User: The target is a bacteriocin immunity protein from Lactiplantibacillus.

Target sequence: MTTTAADLLQAIDTAYNDAEIQAEPELKERLMTAAKQLGDKKDYHKVAAELSQALKYWGMAHLHGPKALDAVYEATIEASRGLAYQKPYSTPKKA

Starting antibody Fv, numbered sequentially along each chain: VH: QVQLVQSGAEVKKPGASVKVSCKAFGYTFTDYYIHWVRQAPGQGLEWVGWIDPDIDLANYAQKFQGRVTMTRDTSISTAYMELSRLRSDDTAVYYCARFKRFRGIFNIWGQGTMVTVSS VL: DIQMTQSPSSVSASVGDRVTIACRASESISNELNWYQQRPGKAPQLLIYAASSLQSGVPSRFSGSGSGTDFTLTINSLQPEDFATYYCQQSYKLPATFGGGTKLEIK

Folding the sequences together gives this model.
Amino acid sequence: MTTTAADLLQAIDTAYNDAEIQAEPELKERLMTAAKQLGDKKDYHKVAAELSQALKYWGMAHLHGPKALDAVYEATIEASRGLAYQKPYSTPKKA
Amino acid sequence: QVQLVQSGAEVKKPGASVKVSCKAFGYTFTDYYIHWVRQAPGQGLEWVGWIDPDIDLANYAQKFQGRVTMTRDTSISTAYMELSRLRSDDTAVYYCARFKRFRGIFNIWGQGTMVTVSS
Amino acid sequence: DIQMTQSPSSVSASVGDRVTIACRASESISNELNWYQQRPGKAPQLLIYAASSLQSGVPSRFSGSGSGTDFTLTINSLQPEDFATYYCQQSYKLPATFGGGTKLEIK
């Protein structure tokens, strides 16, 4: 399944309205920034990549997070897969 | 099928370093954190720290700051914990355990690596 | 750091008994409390997460309850394989911390 910009925006909106996420100022700010960038027609693959990175760093500061993060995080990972700039596959070294 | 396999037992002298490996099987290595937890003989569990293998970022318990380094090699799905300036009270079994982002659960543990520090 | 206090430190019981183990956090951890079983010479294994959710494959005689600061693991109708050490662990904030353990011994 290919994640579209509309799918990503829907996932962000759903997470933003979650009560536990509303209690987390940094998560609110990151989700709102991403939604604004999508509304400004920014490249949604790049928006997804930047949001996923922010969520990973947030996760390293917290043992747990709101359950609503699971769905939006997965949406950002899937939306970022369309970047043509993933590193080339490296063949395992034989020696 | 999902498992974590650790390197073998180590015997070290005080002042030395030890590096324990933890190889992941049966899942996407970068999707989960790897925690390190130790257990001195006859004692309880003590958290050492964790690493996100995807972004290569680690956090350490304050007690181990400056002596522990956690790294990984994603090409072989392996995490490492290195503990330096060993002393006798570092004698313990060291476990790696995987931990899903945002969920707070150590659901798969390695078999443990005994590290003995003696003169 | 959030301190986790388990009680009792050990308990002797017979097969078929009901055993209750308590865990207290030094501050509220909501429901972010996990329970682990460790048999001698083995790695810990997850039993319960989020205070009361049973991990897949864990027998229904295990149950967890509590929220905030006070949590309980209950084992109904103790079986021979249940003689082990049990640890609680908070996953609410860094650093992850464990209770001191409760050793369950055969009477």

Expert: All structures and binding effects here are computed predictions, not measurements.

User: What do VH W50Y and VL E32N do to binding?

Expert: They have essentially no predicted effect. VH Tyr50 keeps the tryptophan's contact with target Met60 and adds a hydrogen bond to its backbone, but loses target Leu63. VL Asn32 adds a hydrogen bond to target His64. Gains and losses may cancel, and the start remains the running best.

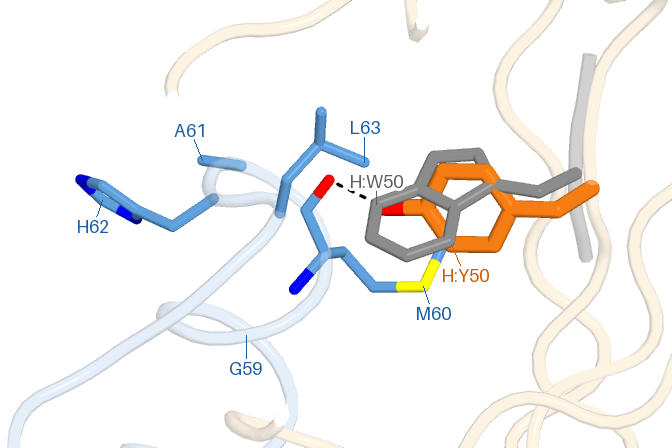
VH W50Y near target Met60 and Leu63, with the old side chain gray, the new one orange and target residues blue. The close-ups each come from a single predicted structure, whose polar contacts are dashed; some don't hold up in repeat predictions, and the text doesn't count them.

User: Can VH I55L be regarded as beneficial?

Expert: No, it is predicted to be inconsequential. Leucine, similar in size to isoleucine, lies against the same target residues, Lys56 and Tyr57. VH Arg101 loses contact with target Tyr73 at no evident cost.

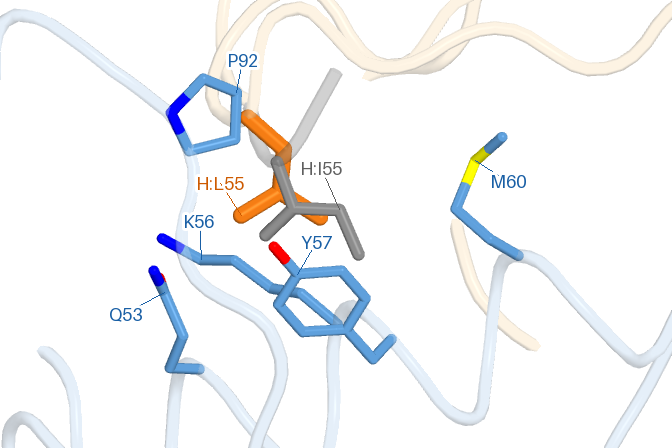
VH I55L beside target Lys56 and Tyr57.

User: Does VL E32Y hurt binding?

Expert: No, it helps predicted binding, and this design becomes the running best. Both glutamate and tyrosine rest against target His64, but an uncharged, more hydrophobic side chain plausibly suits that ring better.

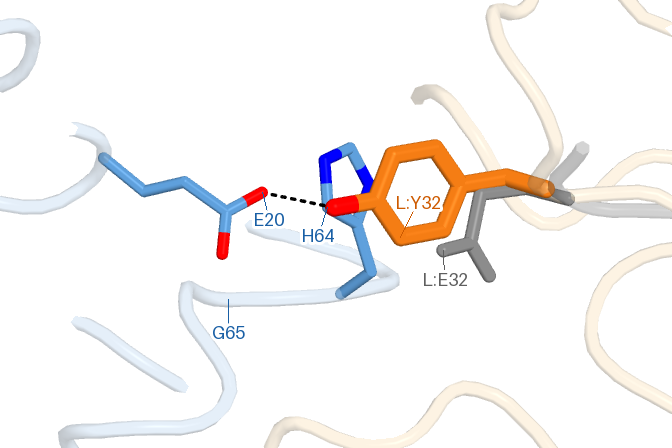
VL E32Y with target Glu20, His64 and Gly65.

User: Where does VL Y32L stand relative to the running best?

Expert: Level with it in predicted binding, so VL Tyr32 stays. Leucine also covers target His64, suggesting that an aromatic ring is unnecessary. The design tolerates losing VL Tyr92's contacts with target His64 and VH Arg101's hydrogen bond to target Tyr73.

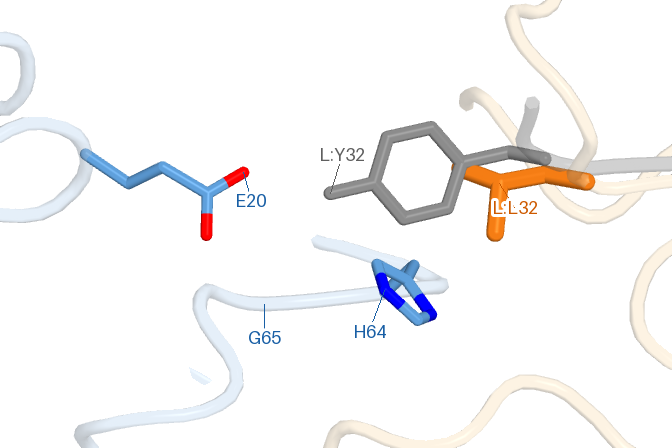
VL Y32L with target Glu20, His64 and Gly65.

User: Identify the impact of VL Y32N with VL Q90R.

Expert: Predicted binding strength drops sharply. VL Asn32 hardly reaches target His64, and VL Tyr92's backbone loses its hydrogen bond to that residue. VL Arg90, like the glutamine, only grazes target Leu63. Either lost packing or a poorly accommodated charge could be responsible.

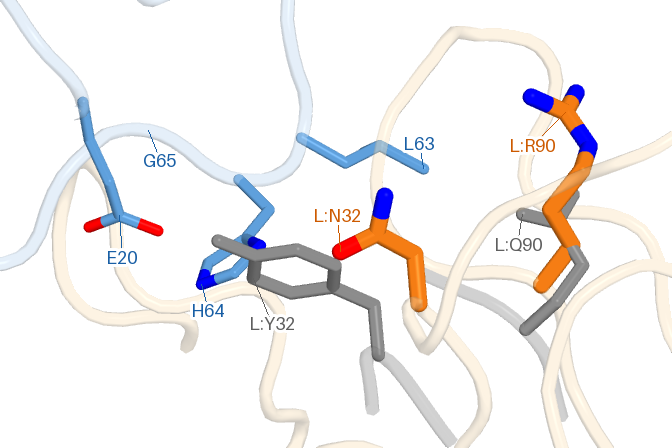
VL Y32N and Q90R near target Leu63 and His64.

User: What do VH I55V and VH R103K do to binding?

Expert: They greatly impair it in the prediction. The shorter VH Val55 gives up the close fit against target Lys56 and Tyr57. VH Lys103 retains the salt bridge to target Asp70, so the lost packing is a plausible cause, though neither edit is isolated.

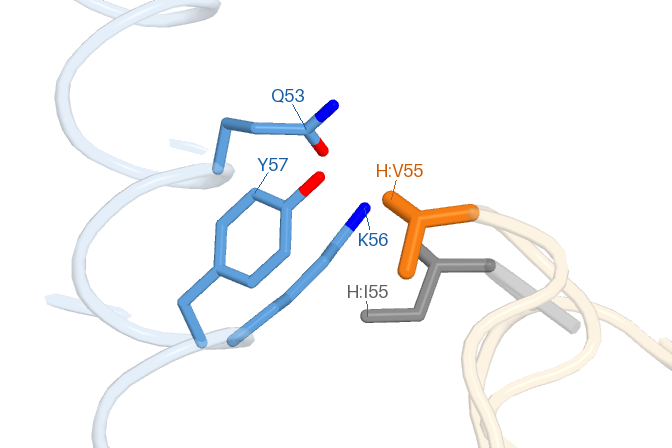
VH I55V with target Gln53, Lys56 and Tyr57.

User: Can VH F99H with VL Y32L be regarded as beneficial?

Expert: Yes, the pair is predicted to be beneficial, and both edits enter the running best. VH His99 keeps phenylalanine's contact with target Leu63 and adds a hydrogen bond to its backbone, while VH Arg103 gains bonds to the backbone of target Gly65 and Pro66. VL Leu32 still meets target His64 and is neutral alone, which points to VH F99H.

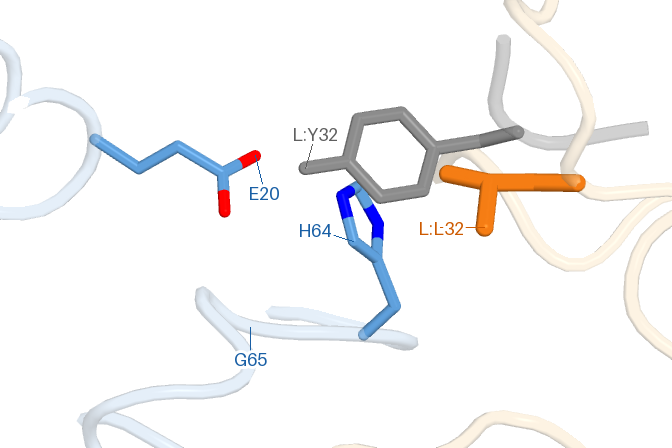
VL Y32L near target His64 and Gly65.

User: Do VH K100R and VH I105G hurt binding?

Expert: No, they help in the prediction, and both join the running best. VH Arg100 forms a salt bridge with target Asp70, whereas lysine has no lasting contact. VH position 105 has no steady contact before or after. VH Trp50 gains target His62 and Leu63, and VH Arg103 gains target His64, although VH His99 loses its hold on target Leu63. The new bridge may explain the gain, but glycine could also help by reshaping the loop.

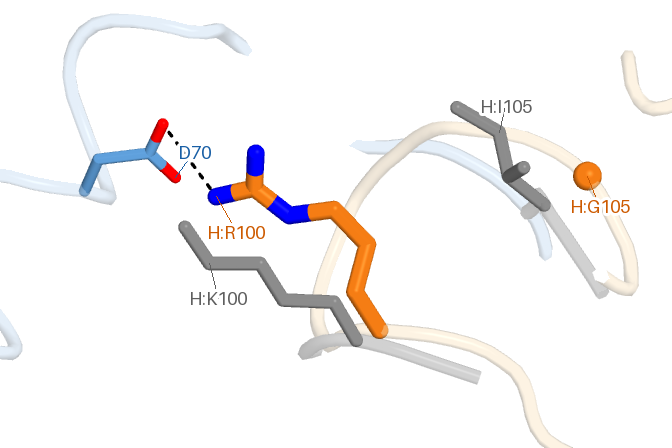
VH K100R and I105G with target Asp70.

User: Where does VH H99R with VL L32Y stand against the running best?

Expert: Level in predicted binding, so neither is kept. VH Arg99 hydrogen-bonds to the backbone of target Leu63, which histidine now only brushes, and VL Tyr32 covers target His64 as leucine does. Restoring that backbone bond apparently does not guarantee a gain.

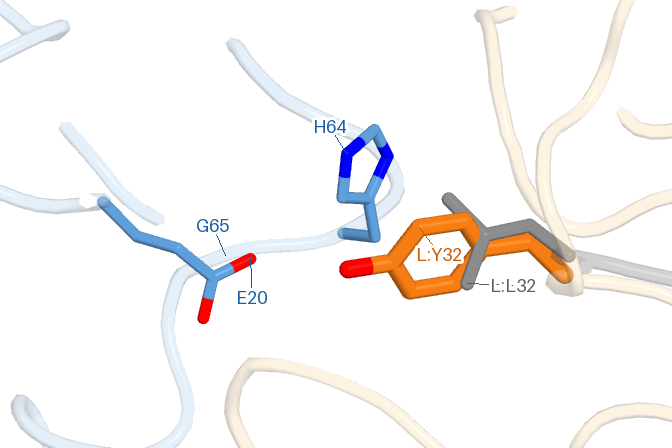
VL L32Y near target His64 and Gly65.

User: Identify the impact of VH I55F with VH R101I.

Expert: Computed binding strength falls steeply. VH Phe55 extends its contacts to target Gln53, and VH Asp52 gains a salt bridge to target Lys56. VH Ile101 touches target Lys56 and Tyr73 but cannot make arginine's hydrogen bond to the latter. That bond also disappears harmlessly with VL Y32L, so the contacts leave this large drop unexplained.

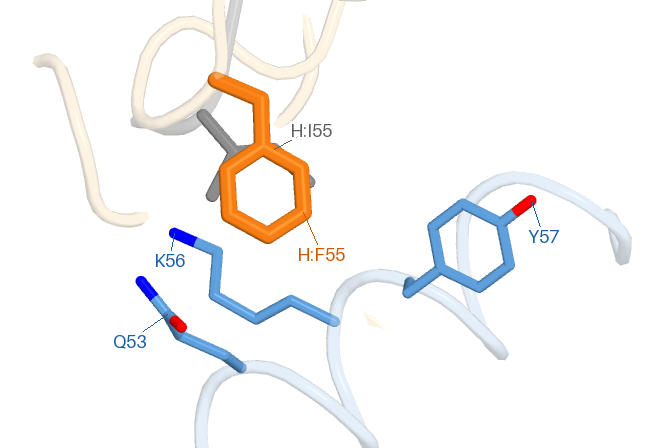
VH I55F with target Gln53, Lys56 and Tyr57.

User: What do VH L57I and VH A58I do to binding?

Expert: They impair predicted binding. VH Ile57 still lies against target Tyr57 and Met60, and VH Ile58, like alanine, scarcely meets Met60. The contacts show no cause, though two beta-branched side chains might strain the loop.

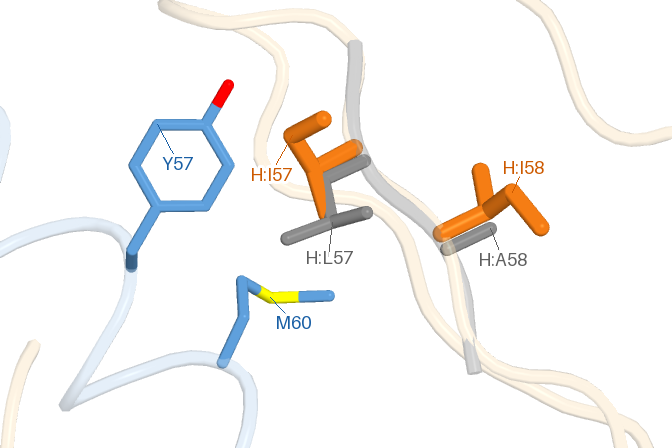
VH L57I and A58I beside target Tyr57 and Met60.

User: Can VH R100F be regarded as beneficial?

Expert: No, it is predicted to be detrimental. Phenylalanine loses the salt bridge to target Asp70 and finds no stable replacement, while VH Arg103 loses target His64. This single edit supports a contribution from VH Arg100.

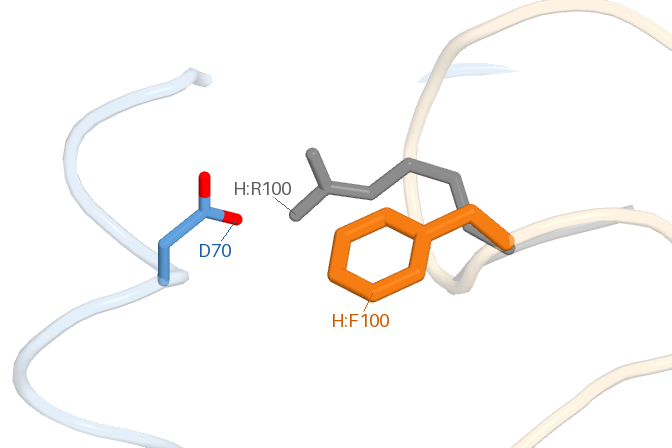
VH R100F with target Asp70.

User: Do VH D54Q and VH F102L hurt binding?

Expert: Yes, they badly hurt predicted binding, and the complex is too uncertain to assign new contacts. In the running best, VH Asp54 pairs with target Lys56, while VH Phe102 nestles against target Gly59, Leu69 and Tyr73. Removing the charge, the ring or both may cost the binder an anchor.

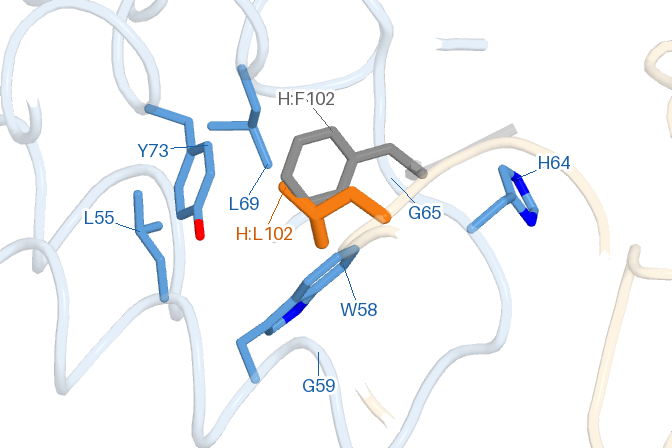
VH F102L with target Gly59, Leu69 and Tyr73.

User: Where does VH I55L with VH R103E stand against the running best?

Expert: Far behind in predicted binding. VH Glu103 loses target His64 and puts a negative charge beside target Asp70, where arginine forms a salt bridge. VH Leu55 loses target Tyr57, but that edit alone is neutral in the starting design, so charge repulsion is the likelier cause.

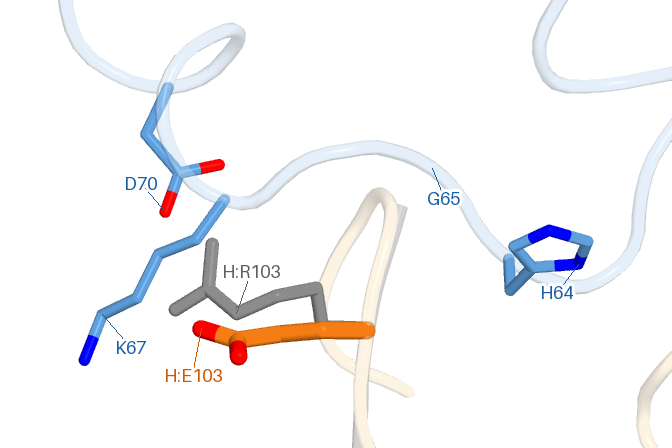
VH R103E with target His64, Lys67 and Asp70.

User: Identify the impact of VH I55L with VH R103W.

Expert: Modelled binding strength decreases greatly. VH Leu55 keeps target Lys56 and Tyr57. VH Trp103 touches target Lys67 and hydrogen-bonds to target Asp70, but loses the salt bridge and target His64. A neutral hydrogen-bond donor seems a poor substitute for arginine.

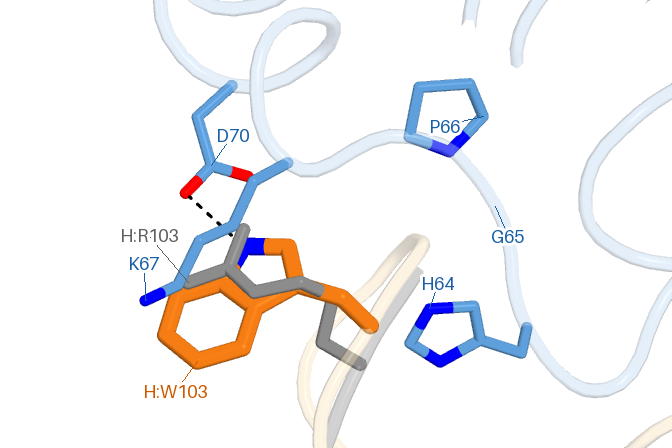
VH R103W with target His64, Lys67 and Asp70.

User: What do VH D54N and VH R103W do to binding?

Expert: They impair predicted binding, so the running best stands. VH Asn54 and VH Trp103 replace the salt bridges to target Lys56 and Asp70 with hydrogen bonds, presumably weakening the attraction. The contacts do not explain why this costs less than VH I55L with R103W.

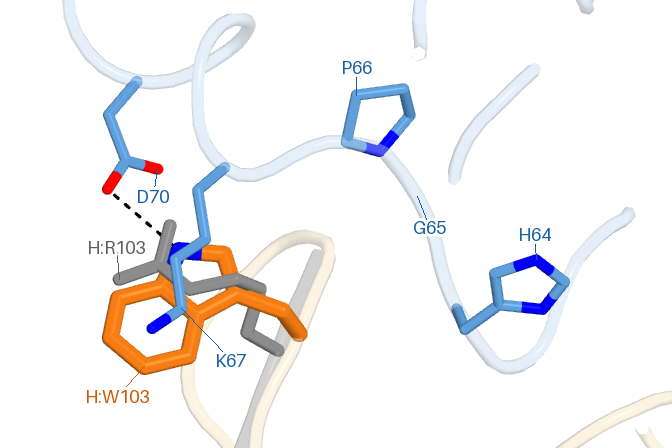
VH R103W near target Pro66, Lys67 and Asp70.

User: Which design is best overall, and what does this target want from a binder?

Expert: The best carries VH F99H, K100R and I105G, plus VL E32L. It is predicted to bind far better than the start, with a confidently modelled interface.

Final design: VH: QVQLVQSGAEVKKPGASVKVSCKAFGYTFTDYYIHWVRQAPGQGLEWVGWIDPDIDLANYAQKFQGRVTMTRDTSISTAYMELSRLRSDDTAVYYCARHRRFRGGFNIWGQGTMVTVSS VL: DIQMTQSPSSVSASVGDRVTIACRASESISNLLNWYQQRPGKAPQLLIYAASSLQSGVPSRFSGSGSGTDFTLTINSLQPEDFATYYCQQSYKLPATFGGGTKLEIK

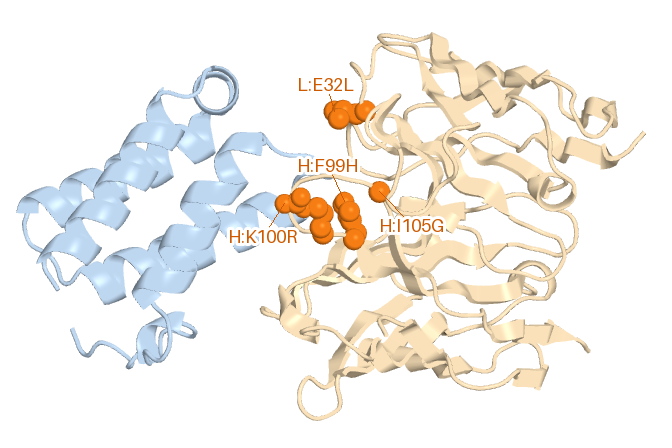
The final complex, with the target pale blue, the binder pale orange and side chains that differ from the start as orange spheres.

The predictions favor complementary charges: arginines at VH 100 and 103 facing target Asp70, and aspartate at VH 54 facing target Lys56. They also favor keeping the aromatic VH Phe102 against target Gly59, Leu69 and Tyr73, with VH Arg101 beside that tyrosine, although the evidence for VH 54 and 101–103 comes from paired edits.

Hydrophobic side chains carry much of the rest. VH Tyr33, Trp50 and Leu57 surround target Met60, VH Trp50 and VL Leu94 meet target Leu63, isoleucine or leucine at VH 55 covers target Lys56 and Tyr57, and leucine or tyrosine at VL 32 suits target His64.

The predictions argue against acidic or aromatic replacements for the arginines at target Asp70, and suggest caution with a shorter side chain at VH 55, isoleucines at VH 57 and 58, or arginine at VL 90. An extra hydrogen bond alone does not reliably improve predicted binding.